Designing a minibinder against archaeal prefoldin subunit beta

The site on archaeal prefoldin subunit beta posed a problem of mixed chemistry. Its helices placed acidic and basic side chains close together, with leucines and a methionine among them, and beside them ran a strand with backbone groups available for hydrogen bonding. A binder had to cover the nonpolar patches without burying charges that had no partner.

Target sequence: MAEIPKNLEQQLLQFQQVQSQAQAIVQQRLQLELQLRETERALEEMAKLDEKAEVYKSVGAYLIRSEKEVLTKELEEKKETLEVRIKTFKKQEEKYTEQLKSMKTDIEGQLKGFQPSAG

Starting binder, 93 residues: SPPRITIRIKYEISDDDDDDDEAVVIIEYPNGTQTLRFSSRRSARAFVRGYIQYLLARGIKVKVLLEVGGVVMQSNYDNPADAKRASRDLRRQ

Predicted structure:
Amino acid sequence: MAEIPKNLEQQLLQFQQVQSQAQAIVQQRLQLELQLRETERALEEMAKLDEKAEVYKSVGAYLIRSEKEVLTKELEEKKETLEVRIKTFKKQEEKYTEQLKSMKTDIEGQLKGFQPSAG
Amino acid sequence: SPPRITIRIKYEISDDDDDDDEAVVIIEYPNGTQTLRFSSRRSARAFVRGYIQYLLARGIKVKVLLEVGGVVMQSNYDNPADAKRASRDLRRQ
Repeated sequence: MAEIPKNLEQQLLQFQQVQSQAQAIVQQRLQLELQLRETERALEEMAKLDEKAEVYKSVGAYLIRSEKEVLTKELEEKKETLEVRIKTFKKQEEKYTEQLKSMKTDIEGQLKGFQPSAG
Repeated sequence: SPPRITIRIKYEISDDDDDDDEAVVIIEYPNGTQTLRFSSRRSARAFVRGYIQYLLARGIKVKVLLEVGGVVMQSNYDNPADAKRASRDLRRQ
């Protein structure tokens, strides 16, 4: 097996680290988007309730009685917060995408210089 | 207190905005539970509407729990006169 220069080995390790960080950000965003859809569904169903329906907030294993108007406001605030956080994560994903593209180009350039073609 | 059957409706939220959510209906009897899966919220709610009518006609009180997004929405149906209200409550999607 050919010996790899130390600076190329460090670049490969850095690439893997950044890629892992990017994957974590994507997973976090996907979880936020699921929460957003769940929040939107809850708002849709609450808008349909008549005056006899009782609403509860789920906190761990407990159900806490609430009021439609209060809980609607809380869900709307949660929706707004989720939308802002999702936008922030998407911007960070774009930054990681450009960083990984640049690092890949640098690594590929060094690999060509290290292992010149026989032909 | 009078016997009551609890019907829980849970939505499995779709990843695609164009697709309807799948739904799970859990019917809690005194001696066990029955779990039914539906391909849509509409089909689940239609089943529950019909089942509430069936139970109310037989003098069985029904509690419906709709669970989504950390919210539980409870509706109680105690007598056959409530069947029309149950149908209205469960028709809108």

All structures and binding outcomes here were computed, and experiments might show something different.

In the starting model, binder strand 5 (V71 to Q74) paired with the target strand around E54 and Y56. Binder strands 1 and 4, helix 1 and the loop after strand 1 faced the target helix carrying R37, R41 and E45, while the binder's tail lay near target K48. Both chains had an arginine numbered 41. A script chose the substitutions, which were always in the binder, and each mutant was compared with the reference, the best design up to that point.

1. The Y11->H, R41->K, Q74->H mutant was predicted to lose a great deal of affinity, and the starting design remained the reference. Binder Y11 had lain against target R41 and E45 and hydrogen-bonded to the latter, binder R41 had formed a salt bridge with target E44, and binder Q74 had bonded to target E54 through both backbone and side chain. The mutant could not be placed reliably on the target, so the loss could not be traced to any one contact.

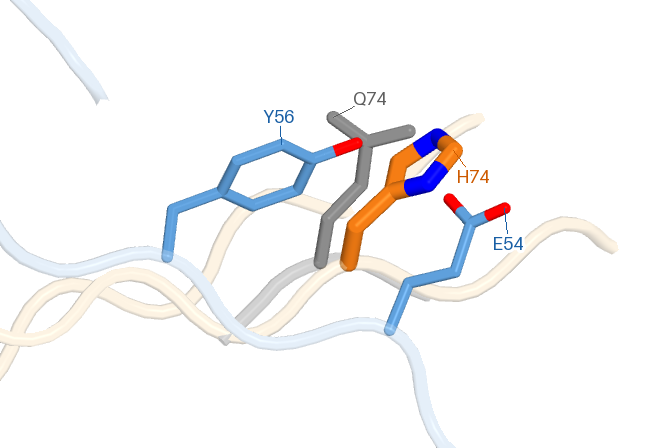
Q74->H beside target E54 and Y56, with the old side chain in gray, the new one in orange and target residues in blue. Only one of the repeated predictions is pictured each time, with dashes for its possible hydrogen bonds; the discussion ignores those that don't recur across predictions.

2. Y11->H, S14->A and L66->F were assessed together. Verdict: a large predicted loss. Binder H11 only grazed target R41 and lacked the tyrosine's contacts with target E45, and binder I13 slipped off target L34. Binder A14 kept the backbone hydrogen bond to target R37, and F66 rested on target E45 as the leucine had. A polar imidazole or a bulkier ring near target E45 may have fitted poorly, but neither was tested alone.

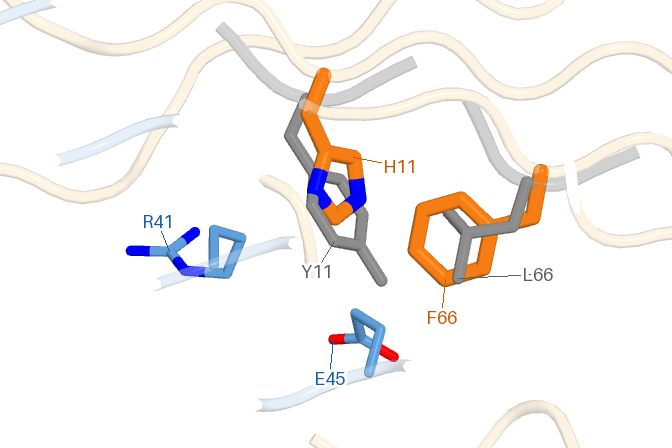
Y11->H and L66->F with target R41 and E45.

3. Predicted binding after D17->P remained comparable, and the reference was kept. Binder D17, in an acidic loop, had only brushed target R37, and the proline made no lasting contact. Removing the charge and restricting the backbone here apparently cost little.

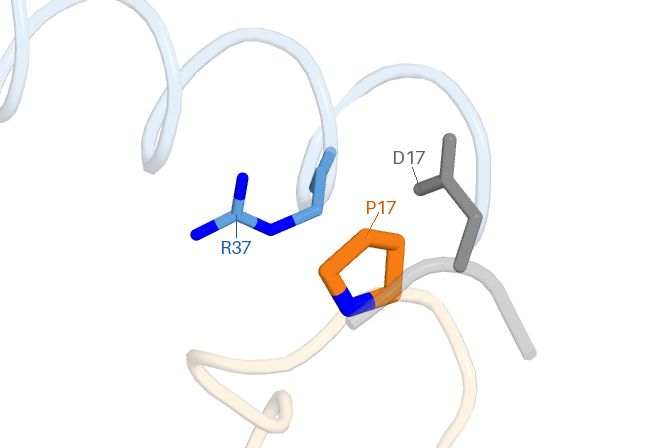
D17->P near target R37.

4. The D89->K mutant was predicted to keep the affinity of the reference and was not adopted. Binder D89, in helix 2, had sat near the like charge of target D50. Lysine removed that pairing but made only glancing contact with target K48, L49 and D50. The repulsion was probably mild, as is common where water screens surface charges.

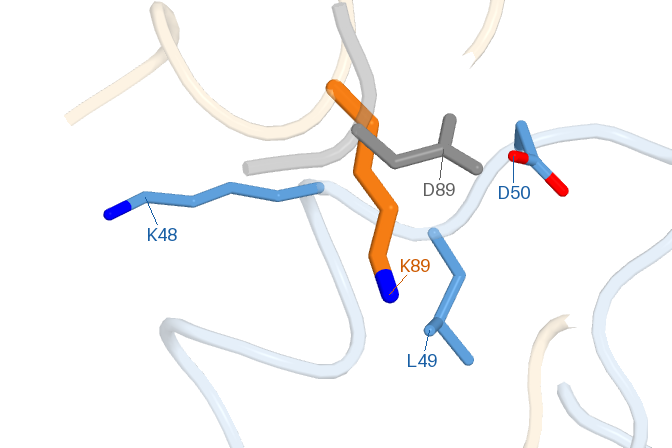
D89->K with target K48, L49 and D50.

5. S14->A, M73->I and Q93->D were assessed together. Verdict: neutral for predicted binding, with no change of reference. The bond from binder position 14 to target R37 survived, as expected of one made by the backbone. In strand 5, binder I73 still covered target E45 and L49 but no longer reached M46 as the longer methionine had. At the tail, binder D93 lost the backbone hydrogen bond to target K48. These losses were either minor or offset within the mutant.

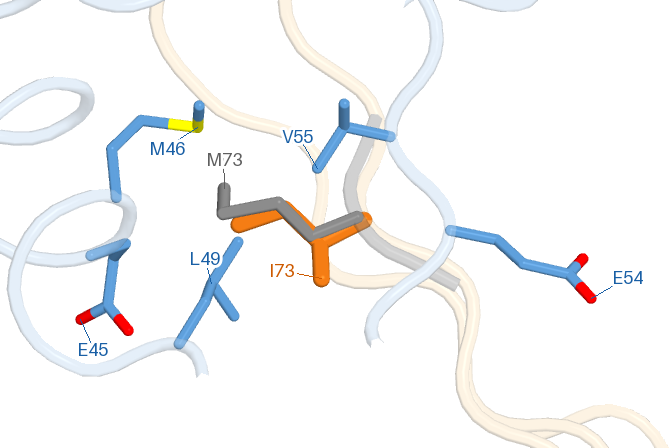
M73->I with target E45, M46, L49, E54 and V55.

6. Predicted binding after Q74->H deteriorated, and the substitution was dropped. Like the glutamine, binder H74 made backbone and side-chain hydrogen bonds to target E54 and lay against Y56, and it added some packing on E54. The contacts therefore did not explain the loss, although the rigid ring may have met these partners with poorer geometry. The result suggested that Q74->H accounted for part of the loss in mutant 1.

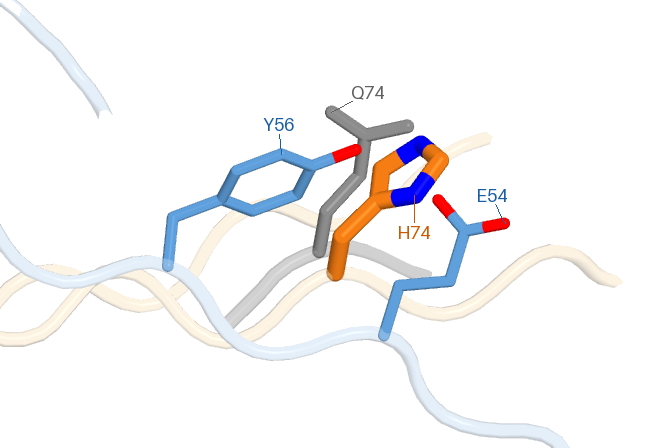
Q74->H with target E54 and Y56.

7. The D21->Y, M73->I, Q74->T mutant was predicted to lose much of its affinity and was discarded. No trustworthy complex was obtained. Tyrosine removed the charge behind binder D21's salt bridge with target R41, and the other two substitutions shortened neighbouring side chains on the strand that paired with the target. Since M73->I had been tolerated in mutant 5, suspicion fell on the other two or on the combination.

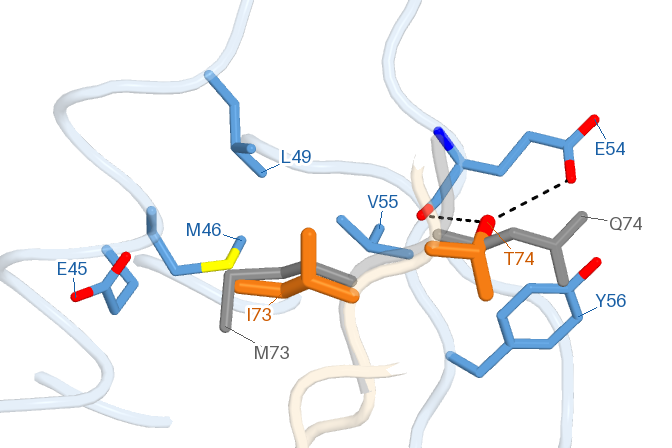
M73->I and Q74->T with target E45, M46, L49, E54, V55 and Y56.

8. Q93->W was assessed alone. Verdict: a predicted loss, leaving the reference unchanged. The binder's last residue kept its backbone hydrogen bond to target K48, and the indole gained no packing. The contacts offered no clear cause, though a large nonpolar group with nothing to cover may have been a liability.

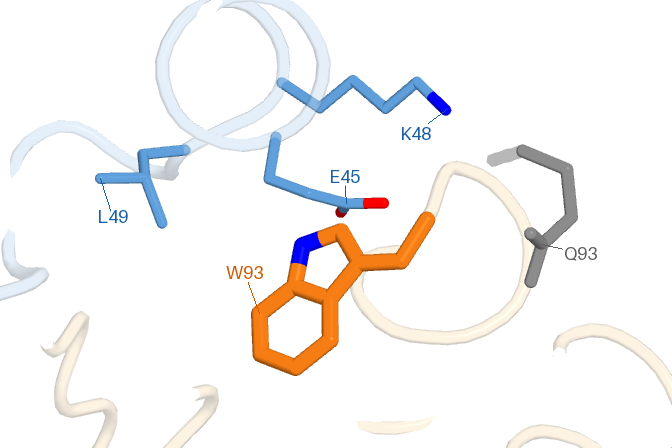
Q93->W near target E45, K48 and L49.

9. Predicted binding after Y11->F remained comparable, so the tyrosine stayed. Binder F11 still lay against target E45 but lost both the hydrogen bond to it and the contact with target R41. The hydroxyl thus appeared dispensable, which made the loss of its bond an unlikely explanation for mutant 2.

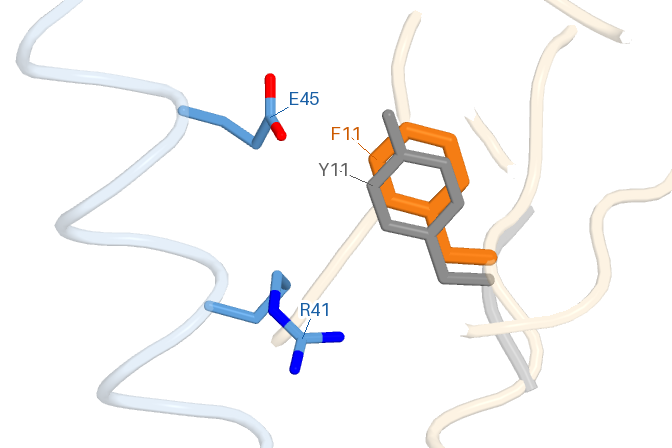
Y11->F with target R41 and E45.

10. The D15->L mutant was predicted to gain affinity and became the reference. Binder D15 had made only marginal contact with target R37, whereas the leucine settled against target E33 and L34. It probably helped by covering L34 and the hydrocarbon part of E33, while also removing a negative charge from the neighbourhood of that glutamate.

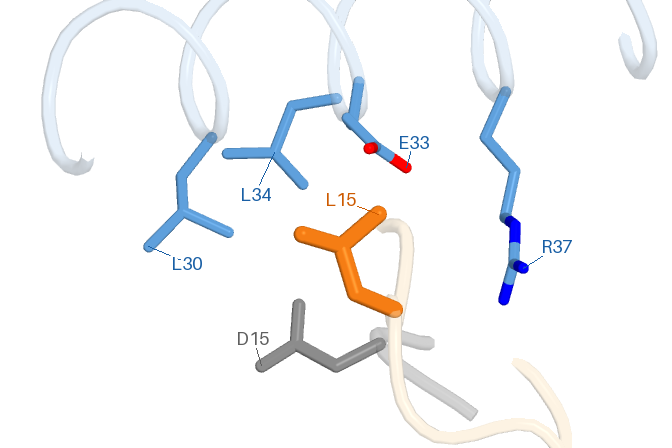
D15->L with target L30, E33, L34 and R37.

11. I13->V, D21->Q and R41->K were assessed together on the L15 reference. Verdict: a predicted loss, and none was retained. Binder V13 kept target R37 and E38 but lost L34 and R41. Binder Q21 could not form the salt bridge with target R41, and binder K41 gave up the one with target E44. Binder L15 reached target L30, but the bonds from binder Y11 to target E45 and from binder D17 to target R37 disappeared. Weaker charge pairing was a plausible cause, though no substitution was isolated.

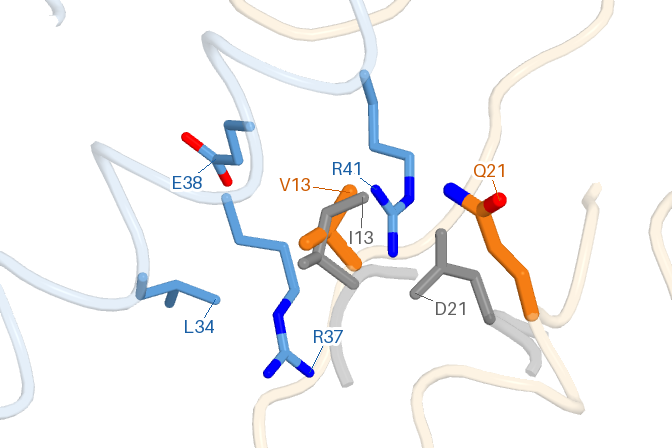
I13->V and D21->Q with target L34, R37, E38 and R41.

12. Predicted binding after D16->Q, L66->G and Q74->R deteriorated, and the reference stood. Binder Q16 gained a backbone hydrogen bond to target R37. Binder R74 kept the strand pairing and added a salt bridge with target E54 and a hydrogen bond to Y56. However, G66 lost the leucine's packing on target E45, and binder R41 shifted toward target E45 and the like-charged K48. Glycine may have left a gap and loosened strand 4, or arginine may have fitted position 74 poorly despite its new bonds.

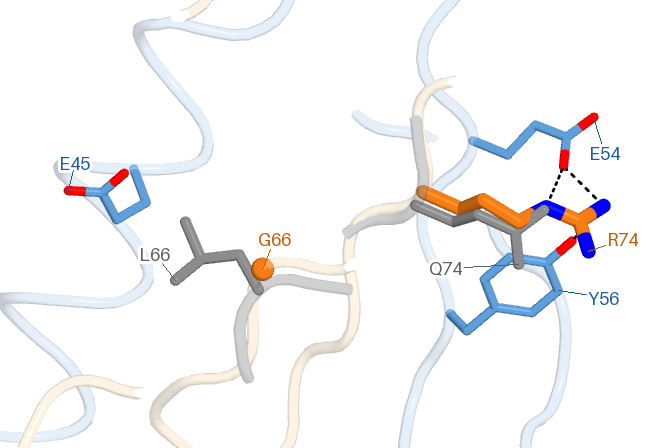
Q74->R and L66->G with target E45, E54 and Y56.

13. The D17->P mutant, now made on the L15 reference, was predicted to keep its affinity and was not adopted. In this background binder D17 had formed a salt bridge with target R37, which the proline reduced to a slight touch. That ion pair evidently contributed little, in agreement with mutant 3.

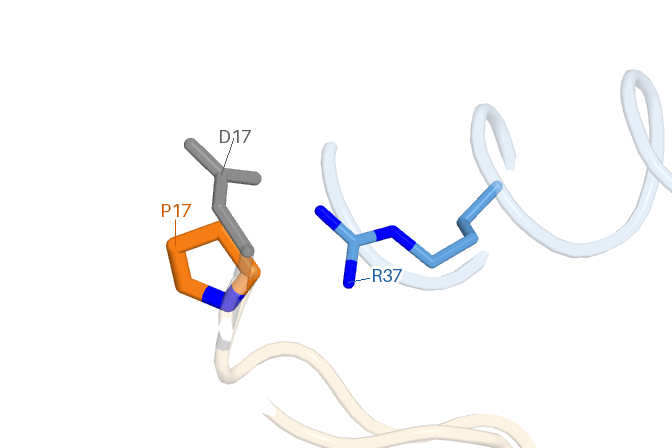
D17->P beside target R37.

14. Y11->I, R45->Y and G70->Y were assessed together. Verdict: a predicted gain, and all three entered the new reference. Binder Y70, in the loop before strand 5, kept the glycine's backbone bond to target S58 and added packing on target K57 and a hydrogen bond to target E74. Binder Y45 replaced a salt bridge to target E45 with a hydrogen bond and packing, much like those Y11 had supplied, while I11 made no steady contact. Binder R41 gained a salt bridge with target E45 but came nearer target K48, and binder R91 took over from R92 in contacting K48. Tyrosine plausibly suited this surface because its ring can cover the stems of charged side chains while its hydroxyl bonds to a carboxylate, but the credit could not be divided.

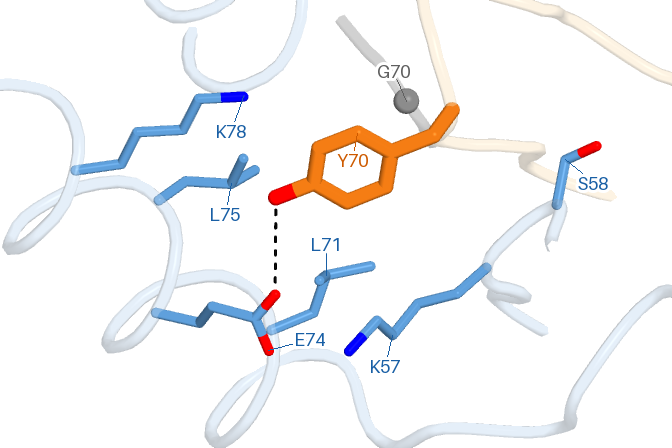
G70->Y with target K57, S58, L71, E74, L75 and K78.

15. Predicted binding after D17->P, M73->I and Q74->A deteriorated sharply, and the mutant was rejected. It had no dependable placement on the target. Binder D17 had no steady contact to lose, whereas binder M73 had covered target E45, M46 and L49, and Q74 had engaged target E54 and Y56. The first two substitutions had been tolerated in earlier backgrounds, which pointed to Q74->A, alone or together with the shorter residue at 73.

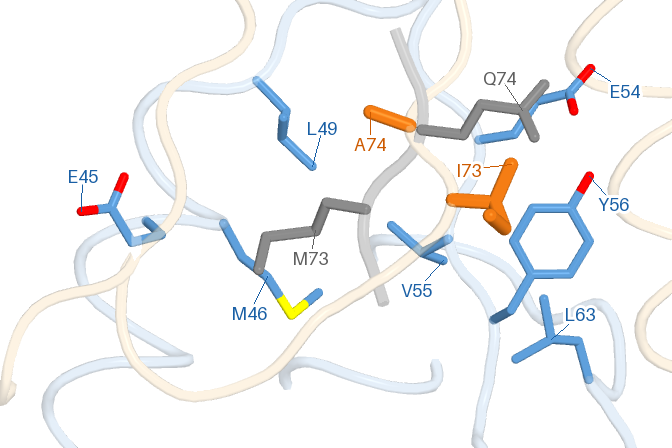
M73->I and Q74->A, laid onto the reference's pose, with target E45, M46, L49, E54, V55, Y56 and L63.

16. The I13->V, I52->V, R92->Q mutant was predicted to match the affinity of the reference and did not replace it. Binder V13 covered target R37, E38 and R41 as the isoleucine had, and also touched L34. Binder position 52 stayed clear of the target, position 92 still only skimmed target K48, and binder Q74 lost its side-chain bond to target E54. The tolerance of valine here suggested that the charge-pair changes had mattered more in mutant 11.

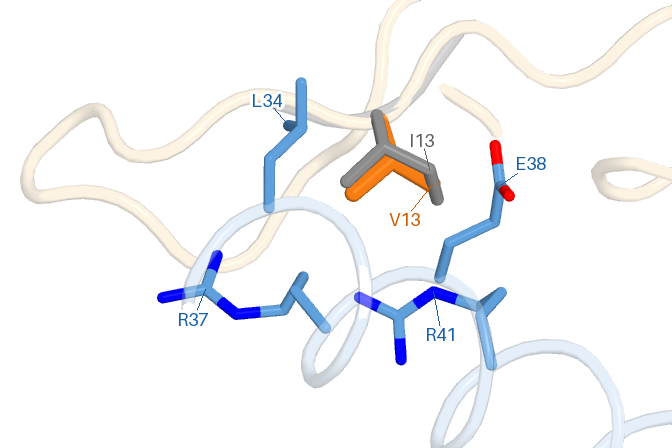
I13->V with target L34, R37, E38 and R41.

The best design was mutant 14, which carried Y11->I, D15->L, R45->Y and G70->Y. Its interface was modelled with confidence, and its predicted binding was far better than that of the start.

Final binder: SPPRITIRIKIEISLDDDDDDEAVVIIEYPNGTQTLRFSSRRSAYAFVRGYIQYLLARGIKVKVLLEVGYVVMQSNYDNPADAKRASRDLRRQ

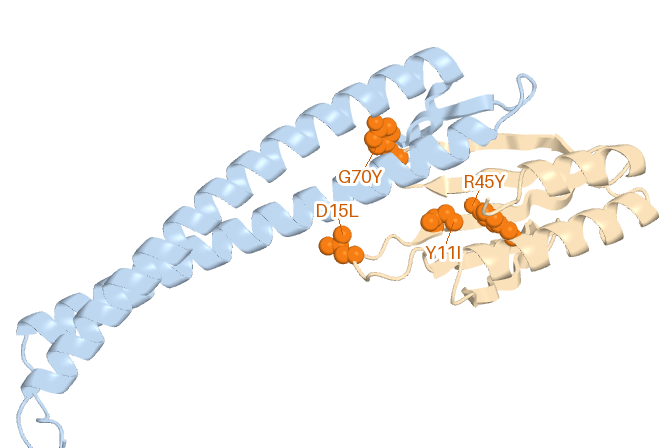
The final complex, with the target in pale blue, the binder in pale orange and the side chains that differ from the start as orange spheres.

For this target, the predictions favored a paired strand with close packing on either side. Binder positions 70, 72 and 74 supplied backbone bonds to target S58, Y56 and E54, while nonpolar V71, V72 and M73 covered target M46, L49, L63, L71 and L75. Glutamine was the preferred residue at binder position 74: every mutant that replaced it fared worse, although only histidine was tested alone.

Along the target helix, the predictions favored leucine at binder position 15, against target L30, E33 and L34, and this was the only gain isolated to one substitution. They also supported a branched aliphatic residue at 13 and, as a set, tyrosines at 45 and 70 with isoleucine at 11. Binder D21, R41 and L66 seemed worth keeping for their contacts with target R41, E44 and E45, though they were only changed in combinations. Histidine at binder position 11 appeared only in mutants with large predicted losses, and tryptophan at 93 was unfavorable by itself. Changing the peripheral charges at binder positions 17, 89 and 92 brought no predicted benefit.